Client: The target is a bAvd-like domain-containing protein: MEESQNTGTVTKDDSFQILQKVEDMIDYAYPLIKKWSIADKYAIGNDLMDCMKKLLRLSVDIREKYYKKTTLGDFDRENKTLQEFIKVAYDLNILKGLSSYKEWTRRSEEIGRMIGGFINTVNGANSDADNTATQQQKSSRYGNSRYKRH

My starting minibinder is: SREAAAAEFRALAPHLSFRVFRALLDFFIESRGDDDDEEAARRIARELLSEYIRANPDRWARR

Structure prediction before any mutation:
């Protein structure tokens, strides 16, 4: 049953779709941010771009690393932070236009649902690996990245 | 630092469409404040763009 999901293909396919969706969102949102004043970019535009760039890095990490349960959690939290910043930009009249606000938010929410589903699937399979990784979690600060033998 | 940003872009570049890659470079250049930082950022961006085009020649084969 462990291989019923084509583990490598499903994992790579899922991370590829996440990366594609993050790229699509940046392609949608960057032209909006590009037009903002320098003051508005400094106030929140840089934070928005930084969030989306971090989502790109996390998408690549998920694709490149097998056991990145922490990375999925970091992704989910960063994506929610992005949604908060989008709302703030709209509330401050920096992001102008209800349709732009709704579309950017919808794209982020779609990604959030994909991540949530991926977390649930991986945590279900990783419950057994998580029991093993619980021993690694005891040393999570210590053995987190460079020891990835699996 | 500028070198850290270049390494970051090199790591991301194979995964990015040209449009997104260019958008991130443009934003990085425009968000720099000082002329010295902007000039250095433009030089780094030119190197990264040249490397991207060389590695992905068919993405914009209109030339």

Consultant: All the structures and binding effects we discuss are computed, not measured.

Client: How is binding affected by threonine in place of binder Val20, which rests against target Glu23 and Ile26 from helix 2?

Consultant: Very positively, in the prediction, and this design becomes the reference. Threonine keeps both contacts and adds hydrogen bonds to target Glu23 and Asp27. Its valine-like shape with a hydroxyl probably suits this acidic patch.

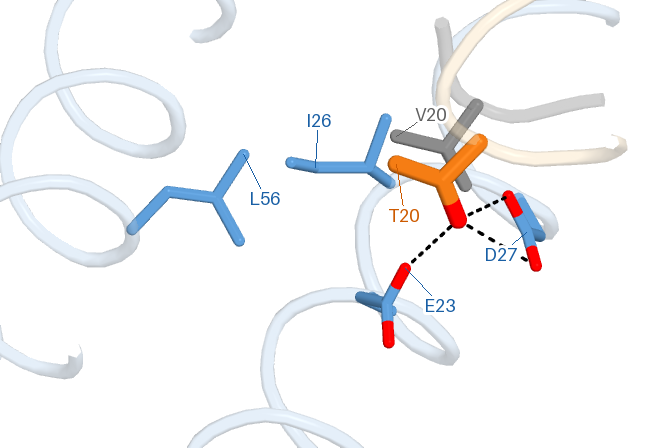
Threonine (orange) in place of Val20 (gray), with target Glu23, Ile26 and Asp27 (blue). These views use one predicted model apiece and draw its polar contacts as dashes; the text counts only contacts that most of the models share.

Client: Would you expect alanine in place of Trp60, in helix 4 without lasting target contact, to loosen the hold?

Consultant: No, the predicted hold tightens, so the reference gains Ala60. Alanine makes no lasting contact either, and the interface doesn't explain the gain.

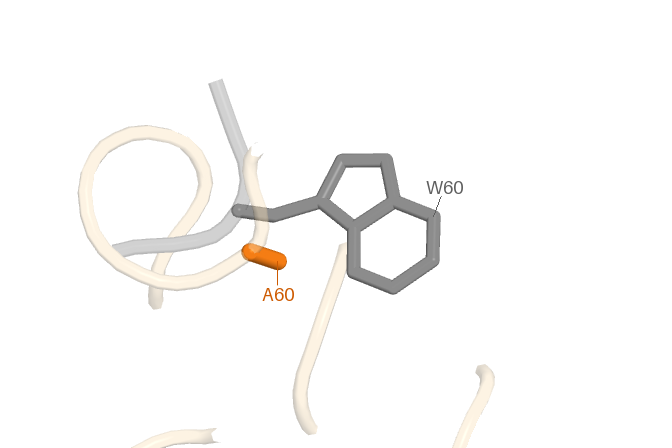
Alanine in place of Trp60, with no target residue near enough to draw.

Client: Should I worry about isoleucine in place of Thr20, which hydrogen-bonds to target Glu23 and Asp27?

Consultant: Yes, binding is predicted to worsen sharply. Isoleucine touches both acids but cannot hydrogen-bond to them, which again points to the hydroxyl.

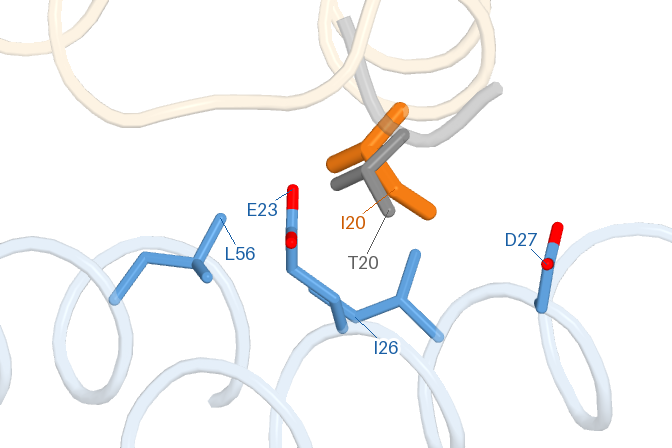
Isoleucine in place of Thr20, with target Glu23, Ile26 and Asp27.

Client: Can I order tyrosine in place of Thr20, tryptophan in place of Leu24 and leucine in place of Asp26 without losing binding? Thr20 bonds to those acids, Leu24 touches target Ile26 and Lys53, and Asp26 bonds to target Tyr30 and Lys34.

Consultant: No, predicted binding drops steeply, and no reliable bound arrangement emerges. Crowding and lost polar bonds along helix 2 could both contribute.

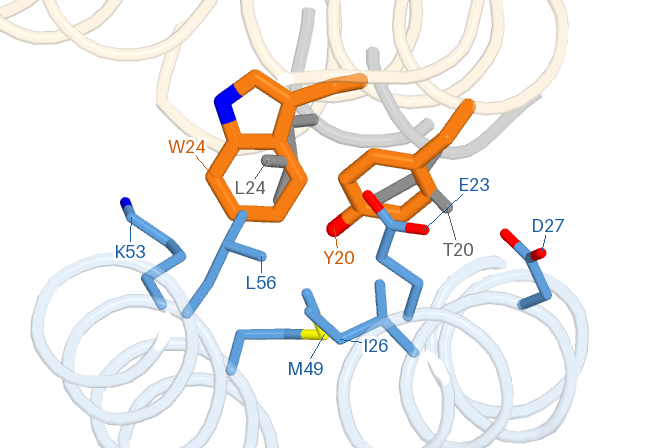
Tyrosine and tryptophan in place of Thr20 and Leu24, with target Glu23, Ile26 and Lys53.

Client: What's the verdict on glutamate in place of Phe27, which lies against target Tyr30, Asn46, Met49 and Lys53?

Consultant: Unfavorable: weaker predicted binding. Glutamate forms a salt bridge with target Lys53 but loses Asn46, and apparently cannot replace the ring's broad contact.

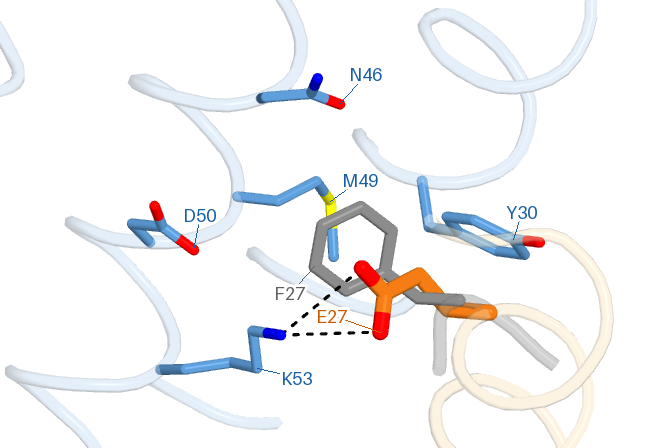
Glutamate in place of Phe27, with target Tyr30, Asn46, Met49 and Lys53.

Client: How is binding affected by methionine in place of Ala23, which grazes target Tyr30 from helix 2?

Consultant: It isn't, really, in the prediction, so the reference keeps alanine. Methionine reaches target Asp27, Tyr30 and Pro31 without evident benefit.

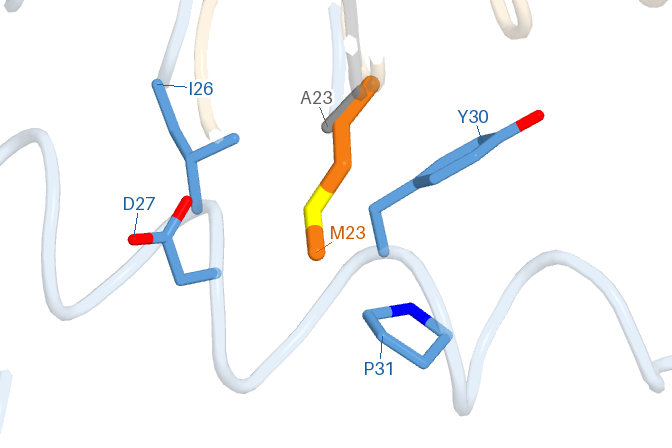
Methionine in place of Ala23, with target Asp27, Tyr30 and Pro31.

Client: Would alanine in place of Glu8, isoleucine in place of Leu12 and isoleucine in place of Arg19 loosen the hold? Glu8 salt-bridges target Arg57, Leu12 touches target Arg57 and Val60, and Arg19 meets target Asp27.

Consultant: Yes, the modelled hold loosens greatly. The salt bridge disappears, Ile12 trades target Val60 for Leu56, and Ile19 still meets Asp27. Binder Thr20 also loses its bond to target Glu23. Weaker anchoring of helix 1 is plausible, but no single mutation can be blamed.

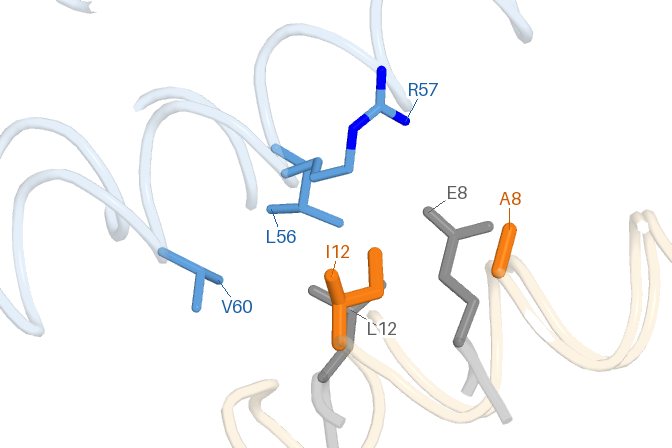
Isoleucine and alanine in place of Leu12 and Glu8, with target Leu56, Arg57 and Val60.

Client: Should I worry about glutamate in place of Leu24 and leucine in place of both Asp26 and Glu30? Leu24 contacts target Ile26 and Lys53, while Asp26 bonds to target Tyr30 and Lys34, which Glu30 only brushes.

Consultant: Yes, binding is predicted to be far worse, with no dependable placement of the binder. Charging a nonpolar contact while removing Asp26's bonds may be responsible.

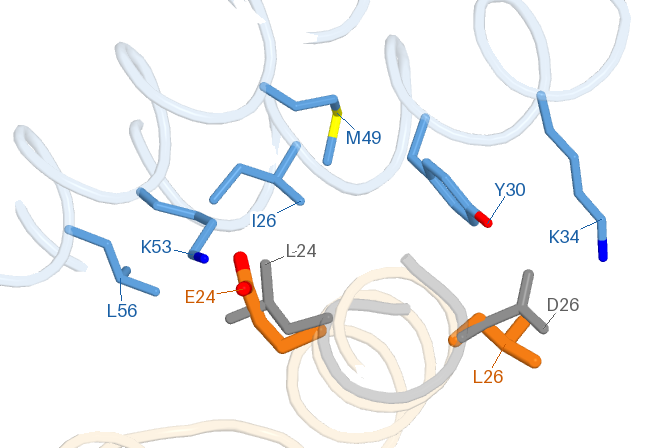
Glutamate and leucine in place of Leu24 and Asp26, overlaid on the earlier pose, with target Ile26, Tyr30, Lys34 and Lys53.

Client: Can I safely order leucine in place of His15, which touches target Val60 and hydrogen-bonds to target Glu64 from helix 1?

Consultant: No, expect a large drop in binding. Leucine retains Val60 but loses Glu64, suggesting that the polar link matters.

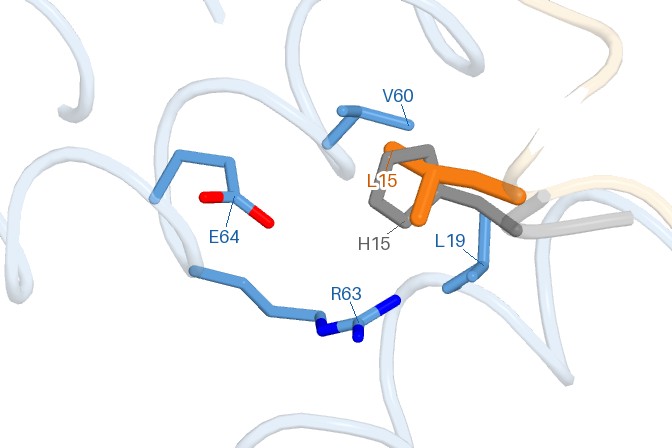
Leucine in place of His15, with target Val60 and Glu64.

Client: What's the verdict on glutamine in place of Leu24, the neighbor of target Ile26 and Lys53?

Consultant: Unfavorable: much weaker predicted binding, with the binder's position left uncertain. Target Ile26 and the hydrocarbon stem of Lys53 probably need a nonpolar partner.

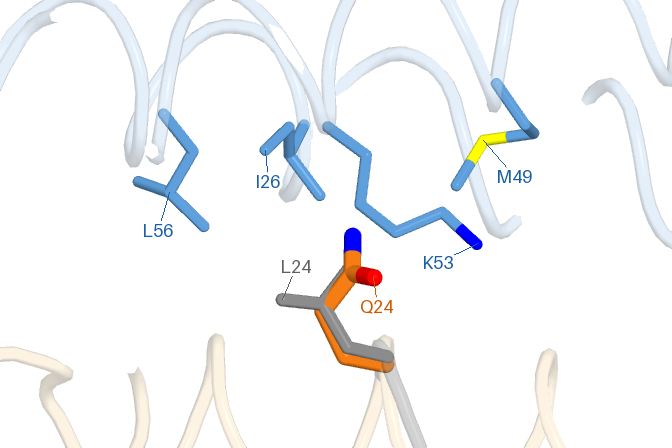
Glutamine in place of Leu24, with target Ile26 and Lys53.

Client: How is binding affected by arginine in place of Phe27, whose ring spans target Tyr30, Asn46, Met49 and Lys53?

Consultant: Very negatively, by prediction. Arginine bonds to target Asn46 and Asp50, but leaves Tyr30 and puts positive charge beside Lys53. Those costs seem to outweigh the new bonds.

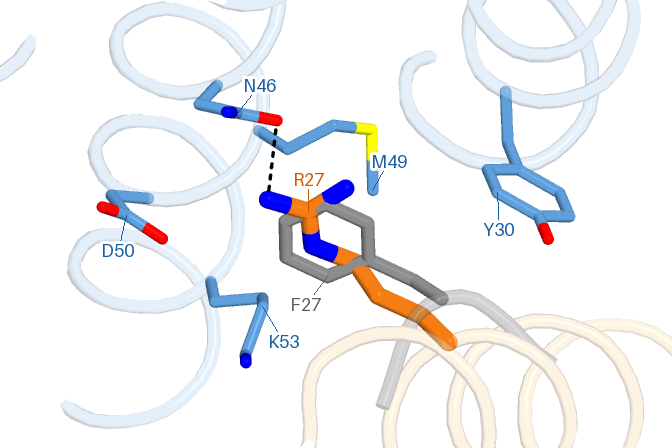
Arginine in place of Phe27, with target Tyr30, Asn46, Asp50 and Lys53.

Client: Would alanine in place of Leu16, lysine in place of Arg19 and isoleucine in place of Thr20 loosen the hold? Loop residue Leu16 touches target Glu23 and Leu56, Arg19 meets target Asp27, and Thr20 bonds to both acids.

Consultant: Yes, the computed hold loosens. Lys19 gains a salt bridge to target Asp27, but Ala16 hardly reaches its neighbors and the threonine's hydrogen bonds vanish. That last loss probably contributes, since Ile20 also hurts alone.

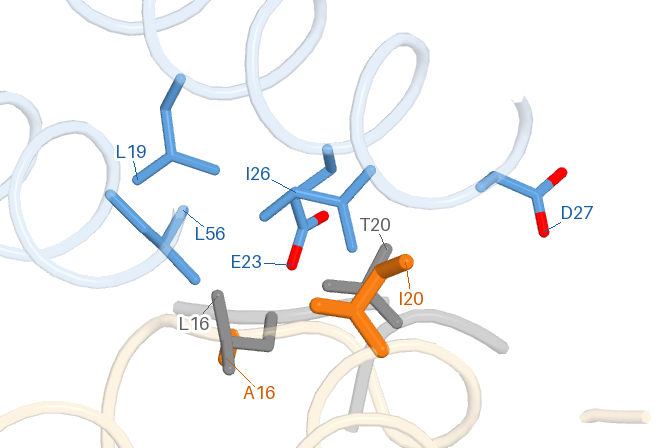
Isoleucine and alanine in place of Thr20 and Leu16, with target Glu23, Asp27 and Leu56.

Client: Should I worry about arginine in place of Ser17, asparagine in place of Arg19 and serine in place of Phe27? Loop residue Ser17 hydrogen-bonds to target Glu23, Arg19 meets target Asp27, and Phe27 covers the target's Tyr30 patch.

Consultant: No, predicted binding stays about level, and the reference stands. Arg17 salt-bridges target Glu23, Asp24 and Asp27, Asn19 makes little contact, and Ser27 touches target Tyr30 and hydrogen-bonds to Lys53. The new bonds may offset losing the ring, though the effects aren't separated.

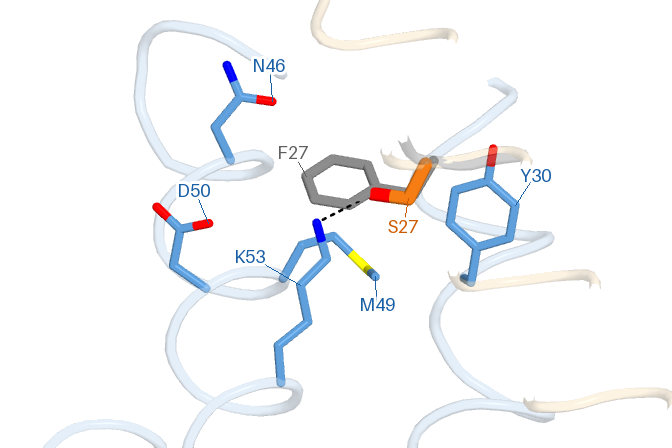
Serine in place of Phe27, with target Tyr30 and Lys53.

Client: Can I order tyrosine in place of Glu8, methionine in place of Asp26 and glutamate in place of Phe27 without losing binding? Glu8 pairs with target Arg57, Asp26 with target Lys34, and Phe27 leans on target Tyr30.

Consultant: No, predicted binding falls a long way, and no trustworthy complex forms. Removing two salt bridges likely compounds the harm Glu27 does alone.

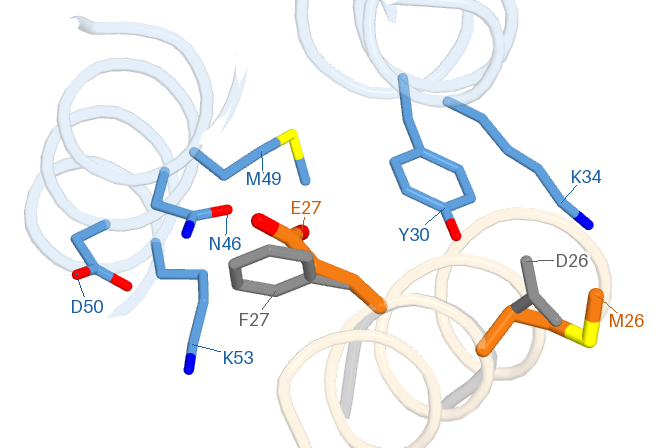
Glutamate and methionine in place of Phe27 and Asp26, overlaid on the earlier pose, with target Tyr30, Lys34 and Lys53.

Client: What's the verdict on lysine in place of Arg19, glutamine in place of Phe27 and arginine in place of Glu30? On the target, the originals respectively touch Asp27, cover the Tyr30 patch, and skim Tyr30 and Lys34.

Consultant: Unfavorable: weaker modelled binding. Lys19 still meets target Asp27, Gln27 hydrogen-bonds to target Lys53 but loses Asn46, and Arg30 sits against target Lys34. Both the missing ring and charge repulsion could matter.

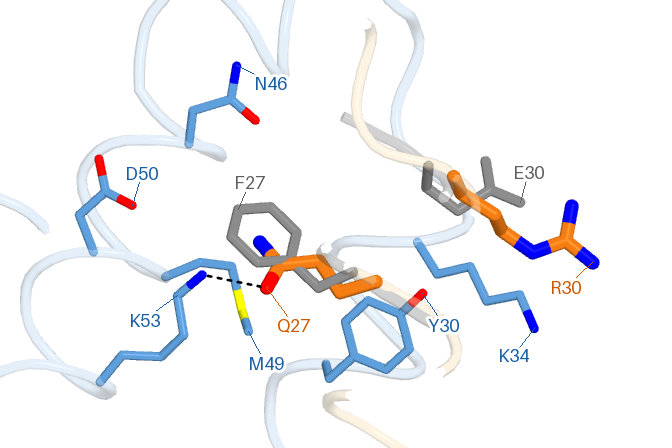
Glutamine and arginine in place of Phe27 and Glu30, with target Tyr30, Lys34 and Lys53.

Client: How is binding affected by alanine in place of Arg19, which rests on target Asp27?

Consultant: Hardly at all, by prediction, so the reference is unchanged. Alanine scarcely reaches Asp27, suggesting that this contact is dispensable.

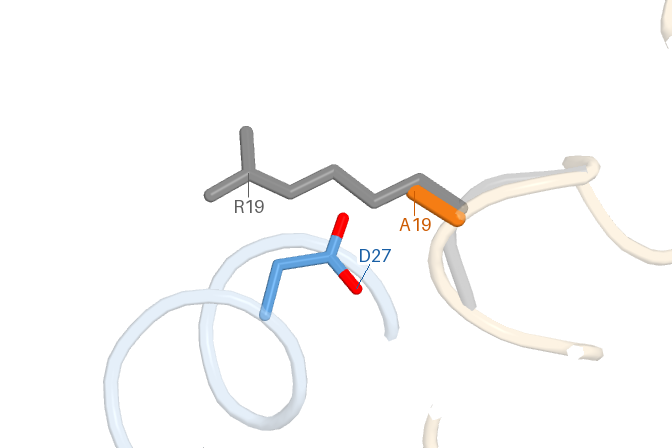
Alanine in place of Arg19, with target Asp27.

Client: Would serine in place of Ala11, isoleucine in place of Ala23 and proline in place of Gly33 loosen the hold? Ala23 grazes target Tyr30, and the others have no lasting contact.

Consultant: No, the predicted hold tightens, and the reference takes all three mutations. Ser11 hydrogen-bonds to target Arg57, and Ile23 lies against target Asp27 and Tyr30. Pro33 makes no steady contact but may stiffen its loop, where binder Asp34 now hydrogen-bonds to target Tyr42. No mutation can take sole credit.

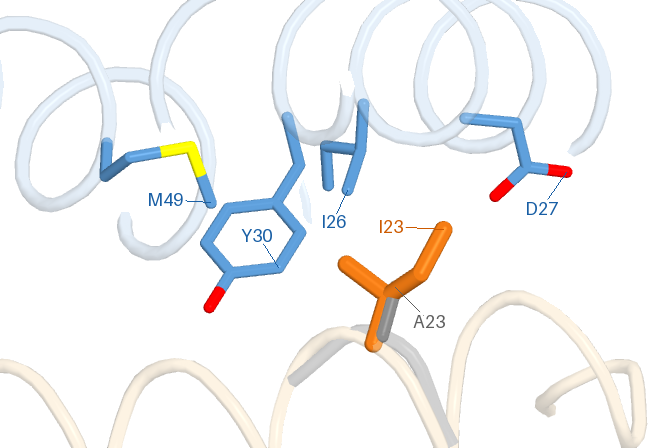
Isoleucine in place of Ala23, with target Asp27 and Tyr30.

Client: Which design is best overall?

Consultant: The one carrying Ser11, Thr20, Ile23, Pro33 and Ala60, predicted to bind far better than the start: SREAAAAEFRSLAPHLSFRTFRILLDFFIESRPDDDDEEAARRIARELLSEYIRANPDRAARR

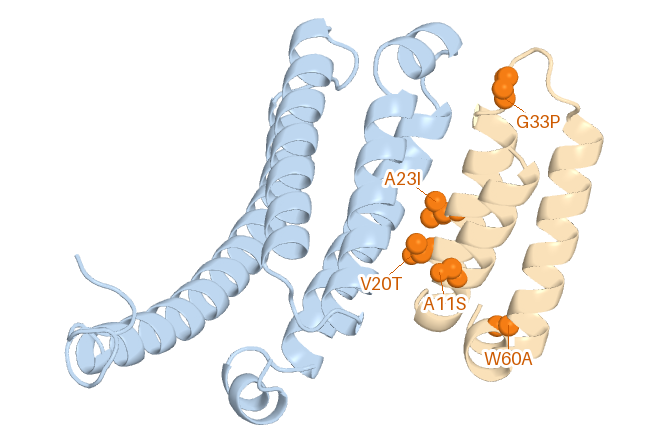
The final complex, with the target pale blue, the binder pale orange and the changed side chains as orange spheres.

Client: What does this target want from a binder?

Consultant: On binder helix 2, the predictions favor a small hydrogen-bond donor, Thr20, at target Glu23 and Asp27, nonpolar Leu24 against target Lys53, and aromatic Phe27 across target Tyr30 and Met49. On helix 1, they favor His15 bonding to target Glu64.

Binder Glu8 and Asp26 seem worth keeping opposite target Arg57 and Lys34, as do the leucines at 12 and 16, though that evidence comes from combined mutations. The same caveat covers Ser11, Ile23 and Pro33. Positions 19 and 23 look tolerant, and Ala60 helps without a steady contact.

The predictions argue against purely nonpolar side chains at 15 or 20, polar ones at 24 and charged ones at 27, even when the charge brings a new salt bridge.